# Editing an antibody Fv against a predicted Zn-dependent hydrolase

The target is a predicted Zn-dependent hydrolase of the beta-lactamase fold, from Bacillota.

Target sequence: MISVNIQSSILISGNVKIYFDPIKMDKKYDADYIFITHSHYDHFSKEDILNIKNDKTVIVCPYDVYDNCLEMGFKESNVFKVKPYEEYNFRVIKFKTVPAYNVSKPFHPKENNWVGYVIEFEGQTYYIAGDTDGLDENLSINVDTAFIPIGGTYTMDALEASEFVNKLKPKAVVPIHYGMVVGDEKDLNKFIENVDSSIKVDVLL

Starting Fv, with heavy (H:) and light (L:) chains each numbered sequentially: VH: EVQLQQSGPELVQPGASVKISCKTSGYKKTNYVIHWVKQSHGKSLEWIGGISVPLVIPSYKQSFKDKATLTVDKSSSTAYMELNSLTSEDSAVYYCATTRFDYWGQGTLVTVSA VL: DILLTQSPAILSVSPGERVSFSCRASQSVKRRVHWFQQRINGSPRLLIEYATYSESGIPSRFSGSGSGTDFTLTINSVESEDIADYYCQQSKIFATTFGSGTKLEIK

Folding the sequences together gives this model.
Amino acid sequence: MISVNIQSSILISGNVKIYFDPIKMDKKYDADYIFITHSHYDHFSKEDILNIKNDKTVIVCPYDVYDNCLEMGFKESNVFKVKPYEEYNFRVIKFKTVPAYNVSKPFHPKENNWVGYVIEFEGQTYYIAGDTDGLDENLSINVDTAFIPIGGTYTMDALEASEFVNKLKPKAVVPIHYGMVVGDEKDLNKFIENVDSSIKVDVLL
Amino acid sequence: EVQLQQSGPELVQPGASVKISCKTSGYKKTNYVIHWVKQSHGKSLEWIGGISVPLVIPSYKQSFKDKATLTVDKSSSTAYMELNSLTSEDSAVYYCATTRFDYWGQGTLVTVSA
Amino acid sequence: DILLTQSPAILSVSPGERVSFSCRASQSVKRRVHWFQQRINGSPRLLIEYATYSESGIPSRFSGSGSGTDFTLTINSVESEDIADYYCQQSKIFATTFGSGTKLEIK
Repeated sequence: MISVNIQSSILISGNVKIYFDPIKMDKKYDADYIFITHSHYDHFSKEDILNIKNDKTVIVCPYDVYDNCLEMGFKESNVFKVKPYEEYNFRVIKFKTVPAYNVSKPFHPKENNWVGYVIEFEGQTYYIAGDTDGLDENLSINVDTAFIPIGGTYTMDALEASEFVNKLKPKAVVPIHYGMVVGDEKDLNKFIENVDSSIKVDVLL
Repeated sequence: EVQLQQSGPELVQPGASVKISCKTSGYKKTNYVIHWVKQSHGKSLEWIGGISVPLVIPSYKQSFKDKATLTVDKSSSTAYMELNSLTSEDSAVYYCATTRFDYWGQGTLVTVSA
Repeated sequence: DILLTQSPAILSVSPGERVSFSCRASQSVKRRVHWFQQRINGSPRLLIEYATYSESGIPSRFSGSGSGTDFTLTINSVESEDIADYYCQQSKIFATTFGSGTKLEIK
């Protein structure tokens, strides 16, 4: 089961519950894994993380929020700091990190070492892009489902995103990062109009 | 209805500074950019810079980096542009605009007199 | 910086004529060109975004086309209320630029 409740807050649920950039979370305390792409307020929320964590929860985060995660009461052995081009095997989940940054915008500098995630879970592969422009070094990613920002301003806009997706060629794309902070239904419509018909567009927001 | 309300016209002396305000009302997005644009009399529009309101991150056109300072007061939804070391070349109408330039303020005339 | 050159500087037409405004970019901006109208003593008004998408409330006589480096705004039948300056803008990079402008006059 895959859901996106707002912005880039993604849940992939199977034998375990995997959260990405959780925002506006109910107090469920049910997270097995939490992945953080970067430290901006609409992706890293201490309150929302605390609402879903439990004593066994594993968190994967960039270096600039690592100490914050330790202070939240995670066991140190369950906190993993990452930067681009790393690989981990947690048995249930295999993942690698990829860069997520802006080329033409000032809000996500490459030097921050913020990440997207490529996840293998229960026979499916997922690309969670994070806040990024369409990076040429990420075009080699081969996944079943890609979660791609389309909101513009801070990330790819709808046209940039459709061009990137058409080169990336996932089986399916889930447009994210629109509606709350930036973007709206017009951006979603522009995105859908410009994605190749061979790629399934799943609107989960 | 989205409105950008700018502060009124300024008559200032060379060498002085001026601070122009831009108050946003009715905008429902929680995160946006306020852009600032200069238009000298009879001339084109020139982007000065923009500031992300929630991130408080300004970005400037290179030629304005030493001329303009962009700030924001989130509690009042008001963005500010300060122009320093004014000369006659700074006499212009100054506009603020939202993220995608879909809403504009009414403009603020700055006149630098000798 | 990405330069936008508009030509001609002035267009003089009669009411009901079809008119086209040219905008040329110094490098490819793909479809990331937007068109603005500015009437005398007014603020700029967004007409067309992303080369071809009309803003809500814009009369259907306005249309946009182009991609890459060459862009066109067209008014298929000019009305007296269309007297204004017209500007193109690129958003390929955050440091946006505006074109030199074209003044529309009615004979």

All structures and outcomes here are computed, not measured in experiments.

## H:T30->M, H:Y32->P and H:V33->L

This variant, with H:T30->M, H:Y32->P and H:V33->L in CDR-H1, is classed as affinity-enhancing in the prediction. The old residues only graze the target. H:P32 now packs against target Y154 and V182, with a backbone hydrogen bond to Y154, and H:L33 reaches F107 and T153. H:M30 remains marginal, and L:I93 loses target S104.

Closer nonpolar packing may explain the gain, though no edit is isolated. The variant becomes the parent, the best design so far.

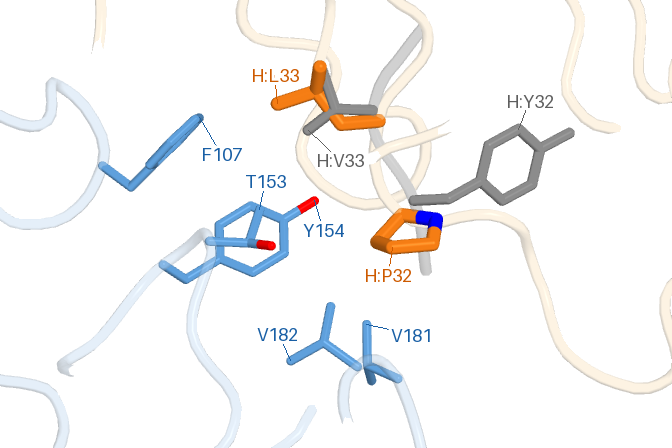
H:Y32->P and H:V33->L near target F107, T153, Y154 and V182, with old side chains gray, new ones orange and target residues blue. Each close-up shows one of several predicted models, with close polar atoms joined by dashes; a bond that most other predictions lack is treated as absent in the text.

## H:P32->Y, H:P54->G and L:R32->H

Introduced into the parent, H:P32->Y, H:P54->G and L:R32->H produce no net change in predicted binding. H:Y32 and H:G54 barely reach target Y154 and Y41, although H:K29 and H:N31 pick up V182 and Y154. L:H32 trades a salt bridge with target D157 for a hydrogen bond. Gains and losses may cancel, and the parent stays.

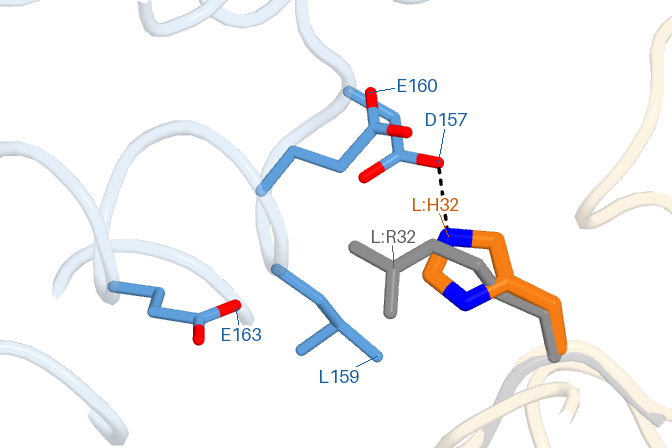
L:R32->H near target D157 and E160.

## L:V33->I

The predicted binding verdict for L:V33->I is steady. Neither side chain at this CDR-L1 position makes lasting contact with the target, so the extra carbon seems to matter little. The edit is not kept.

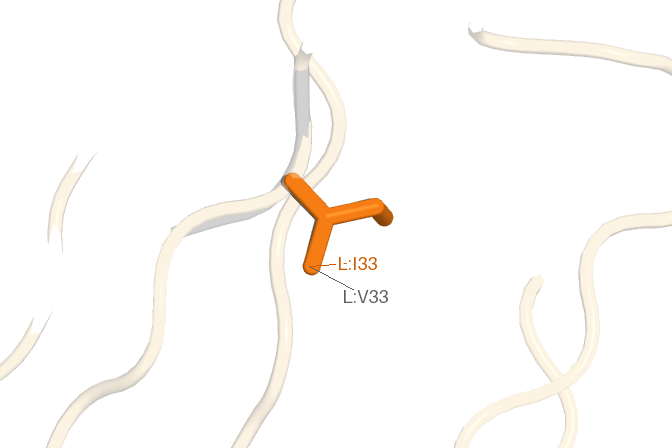
L:V33->I, with no target residue close enough to draw.

## L:E49->R

With L:E49->R included, the binder is expected to fall far short of the parent. This framework glutamate forms a salt bridge with target K190, while arginine finds no stable partner. Contacts shift elsewhere too: L:R31 takes over target E163 from L:K30, and H:I57 leaves F107. Placing a positive charge by a lysine probably unsettles the fit.

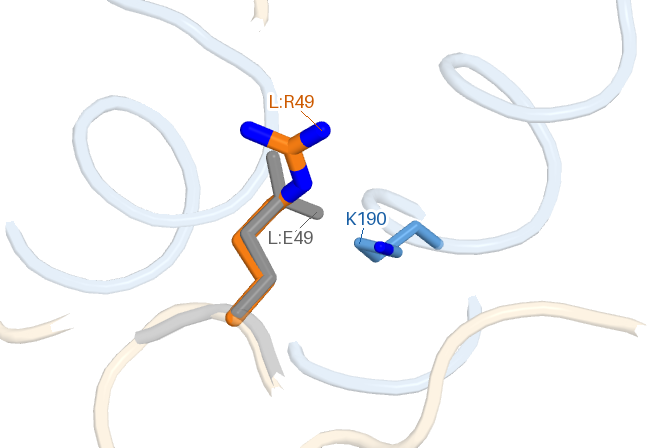
L:E49->R near target K190, with the old binder laid onto the new pose.

## H:L55->I, H:T99->L and L:F94->I

For H:L55->I, H:T99->L and L:F94->I, the model expects binding to fall sharply. In the parent, H:L55 rests on target H40, F107 and Y154, H:T99 on T153, and L:F94 on P106 and F107. The variant cannot be placed reliably, so its contacts offer no explanation.

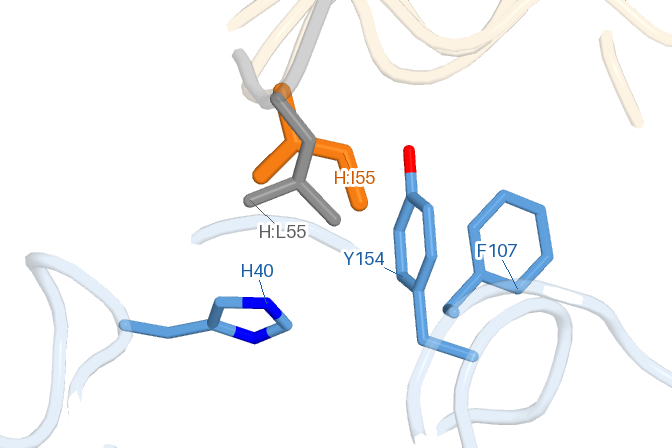
H:L55->I near target H40, F107 and Y154.

## H:P32->Y, H:L33->V and L:F94->W

At a glance, H:P32->Y, H:L33->V and L:F94->W seem to hurt predicted binding. The larger L:W94 covers the target loop from S104 to F107 and hydrogen-bonds to S104 through its backbone. However, the heavy-chain reversions give up the grip of H:P32 on Y154 and V182 and of H:L33 on F107 and T153, and H:K29 loses its bond to G183. These losses may outweigh the tryptophan and the new packing of neighboring CDR-H1 residues.

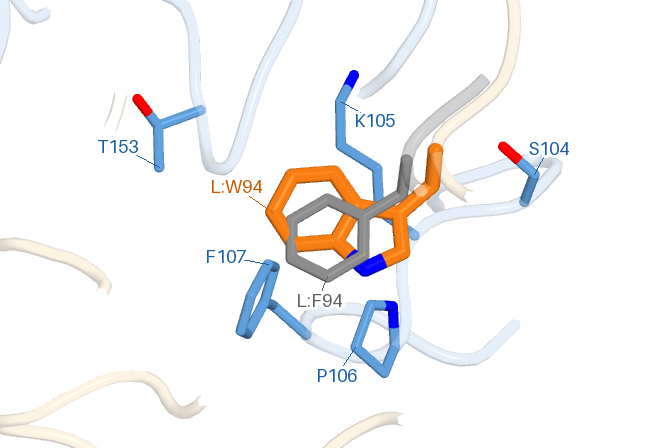
L:F94->W near target S104, K105, P106 and F107.

## H:T99->I

The H:T99->I variant is classed as strongly affinity-reducing in the prediction. Both side chains pack against target T153, so the contacts do not explain the drop. This CDR-H3 site may have little room for bulk, or may prefer a hydroxyl.

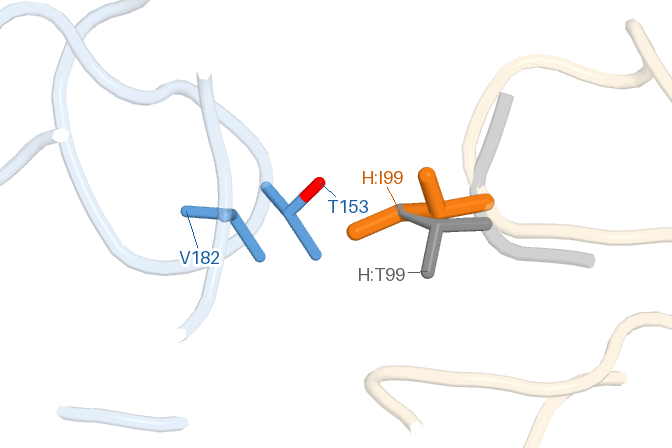
H:T99->I near target T153 and V182.

## L:R31->L

Introduced into the parent, L:R31->L produces a predicted loss in binding. Arginine in CDR-L1 both lies against target L159 and hydrogen-bonds to N194. Leucine keeps the packing but has no polar tip, so the missing bond is the likely cost.

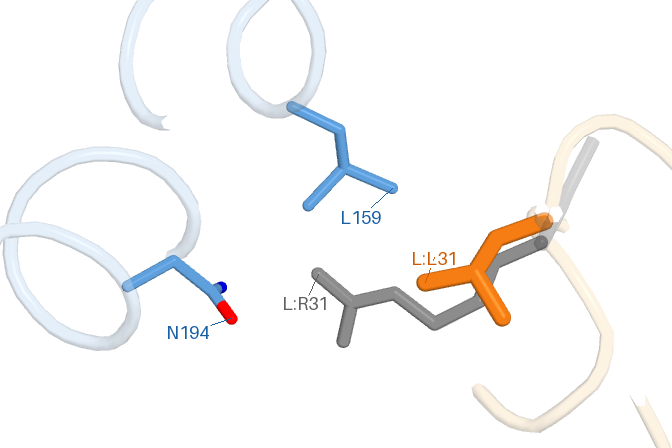
L:R31->L near target L159 and N194.

## L:R31->S

The predicted verdict for L:R31->S is worsened binding. Serine is polar but short, hardly meeting target L159 and making no bond to N194. Together with the leucine result, this suggests the site needs both length and a hydrogen-bond donor.

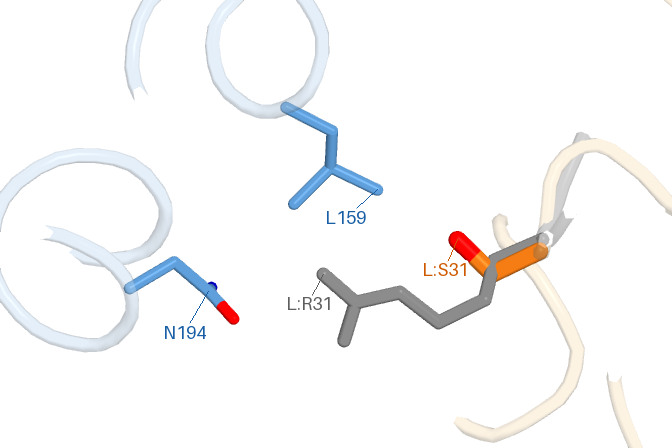
L:R31->S near target L159 and N194.

## H:K29->Y, H:R100->K and L:S56->Q

Carrying H:K29->Y, H:R100->K and L:S56->Q, the binder is expected to track the parent closely. H:Y29 packs on target M180 in place of V181 and loses the hydrogen bond to the G183 backbone. H:K100 preserves the salt bridge to D187, while L:Q56 drops a hydrogen bond to K186. The changes appear tolerated as a set, but none is kept.

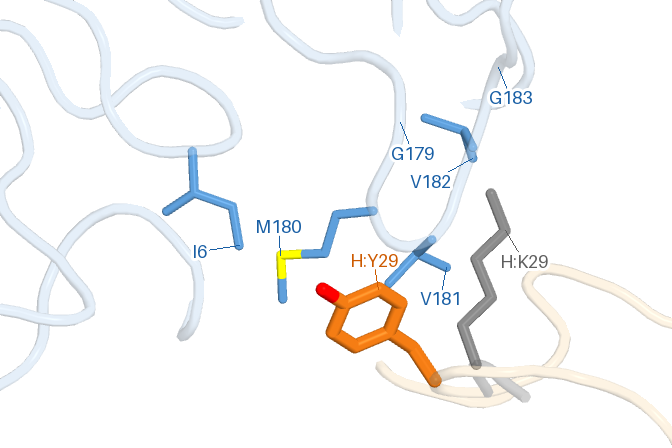
H:K29->Y near target M180, V181 and G183.

## L:R32->H

For L:R32->H alone, the model expects binding to rise. Arginine forms a salt bridge with target D157 and packs against E160, whereas histidine only hydrogen-bonds to D157. These contacts do not explain the gain, though a compact ring may be easier to seat than a flexible, charged chain.

The earlier neutral result suggests that H:P32->Y and H:P54->G together masked this benefit. This variant becomes the parent.

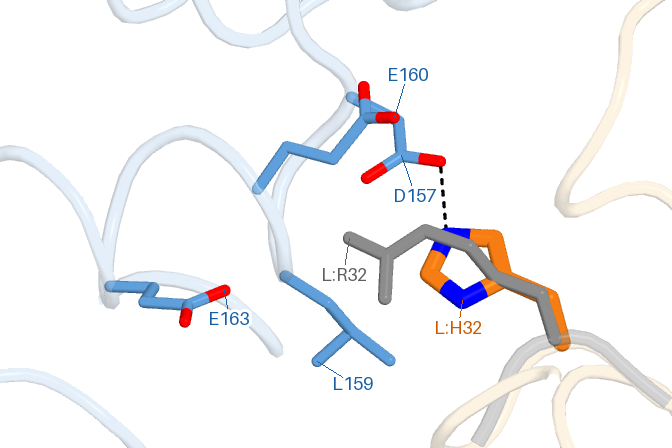
L:R32->H near target D157 and E160.

## H:P54->T, H:L55->M and L:R31->P

On a quick look, H:P54->T, H:L55->M and L:R31->P seem to hurt predicted binding. In CDR-H2, H:T54 exchanges packing on target Y41 for a hydrogen bond to Y154, and H:M55 keeps leucine's partners. L:P31 retains L159 but loses N194. That loss fits the other replacements of L:R31, although it is not isolated here.

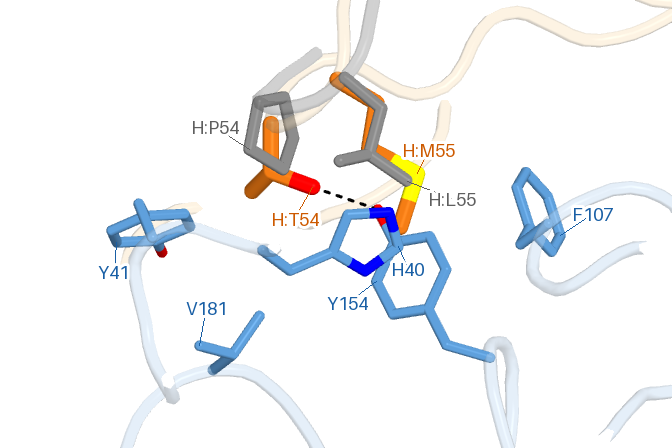
H:L55->M and H:P54->T near target H40, Y41, F107 and Y154.

## H:T99->S, L:V33->I and L:A95->L

The variant with H:T99->S, L:V33->I and L:A95->L is classed as affinity-enhancing in the prediction. H:S99 eases away from target T153, and neither light-chain position holds a contact before or after.

Relief of crowding would fit the poor results with larger residues at H:99, but L:A95->L could also act indirectly through CDR-L3. L:V33->I was neutral alone in an earlier parent. All three edits carry forward.

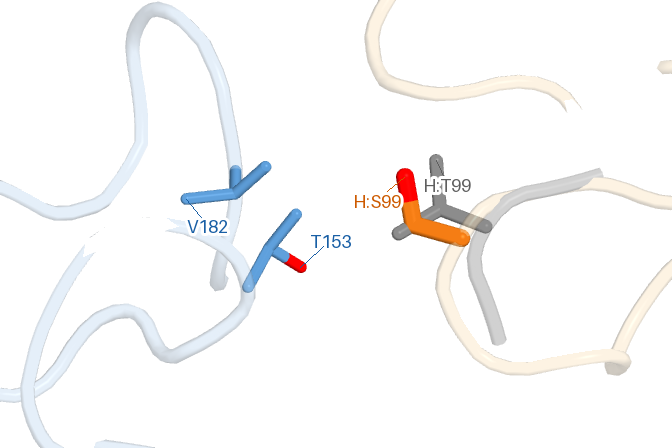
H:T99->S near target T153 and V182.

## H:P32->V, H:S52->N and L:K30->D

Introduced into the parent, H:P32->V, H:S52->N and L:K30->D produce a large predicted loss in binding. L:D30 replaces a salt bridge to target E163 with two neighboring negative charges. H:V32 moves from V182 to Y154 and V181. H:N52 keeps its bond to Y154 but leaves F107, and H:L55 loses both rings. Repulsion and disrupted aromatic packing are both plausible causes.

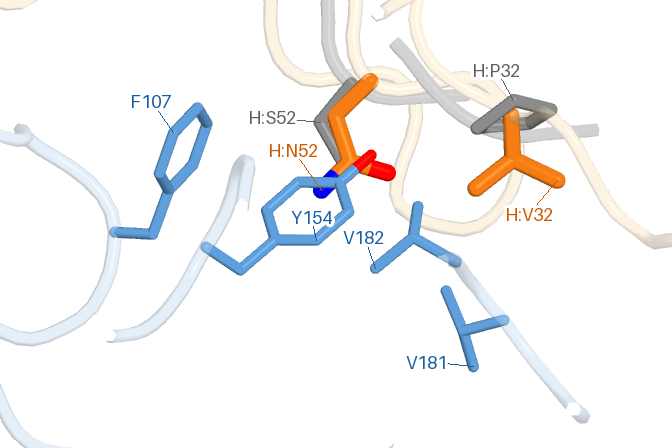
H:P32->V and H:S52->N near target F107, Y154, V181 and V182.

## H:P32->G, H:S99->T and L:Y53->L

The predicted verdict for H:P32->G, H:S99->T and L:Y53->L is much worsened binding. H:G32 bonds to target Y154 through its backbone but gives up V182, and H:T99 packs against T153 again. Lacking a hydroxyl, L:L53 loses the hydrogen bonds to E193 and N194, while L:E49 and L:Y50 both let go of K190. New H:N31 contacts apparently cannot offset this weakened network.

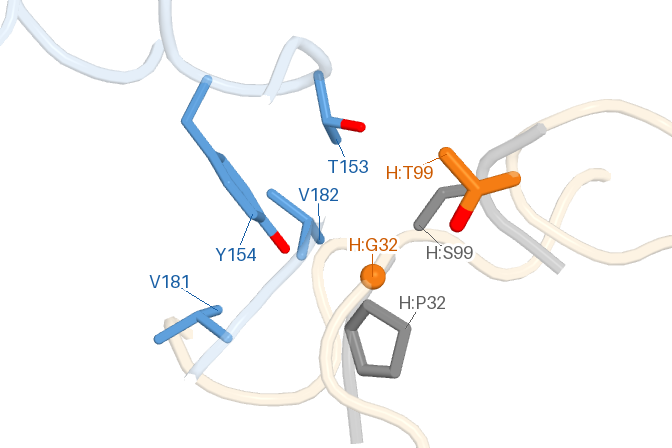
H:P32->G and H:S99->T near target T153, Y154, V181 and V182.

## The resulting design

The best design carries H:T30->M, H:Y32->P, H:V33->L, H:T99->S, L:R32->H, L:V33->I and L:A95->L. It is predicted to bind far better than the start, with a confidently modelled interface.

Final sequence: VH: EVQLQQSGPELVQPGASVKISCKTSGYKKMNPLIHWVKQSHGKSLEWIGGISVPLVIPSYKQSFKDKATLTVDKSSSTAYMELNSLTSEDSAVYYCATSRFDYWGQGTLVTVSA VL: DILLTQSPAILSVSPGERVSFSCRASQSVKRHIHWFQQRINGSPRLLIEYATYSESGIPSRFSGSGSGTDFTLTINSVESEDIADYYCQQSKIFLTTFGSGTKLEIK

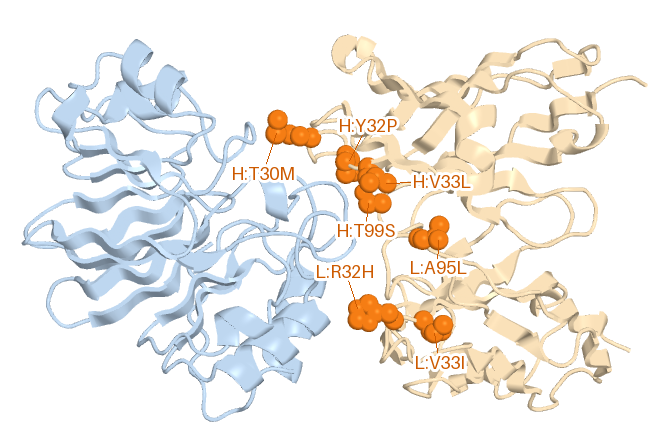
The final complex, with the target pale blue, the binder pale orange and side chains changed from the start as orange spheres.

## What the target wants

On the target's loops, the predictions favor close, largely nonpolar packing. H:P32 meets V182, while H:L33, H:S52, H:L55 and L:F94 gather around F107, with H:S52 also bonding to Y154. Beside T153, they favor a small residue at H:99. Much of this evidence comes from combined edits.

Around the target's helices, they favor matched polar partners: an acid at L:49 for K190, positive charges at L:30 for E163 and H:100 for D187, arginine at L:31 for L159 and N194, and tyrosine at L:53 for E193 and N194. At L:32, histidine is preferred to arginine beside D157.

The predictions argue against reversing the charge at L:49 and probably L:30, shortening L:R31, and adding bulk at H:99.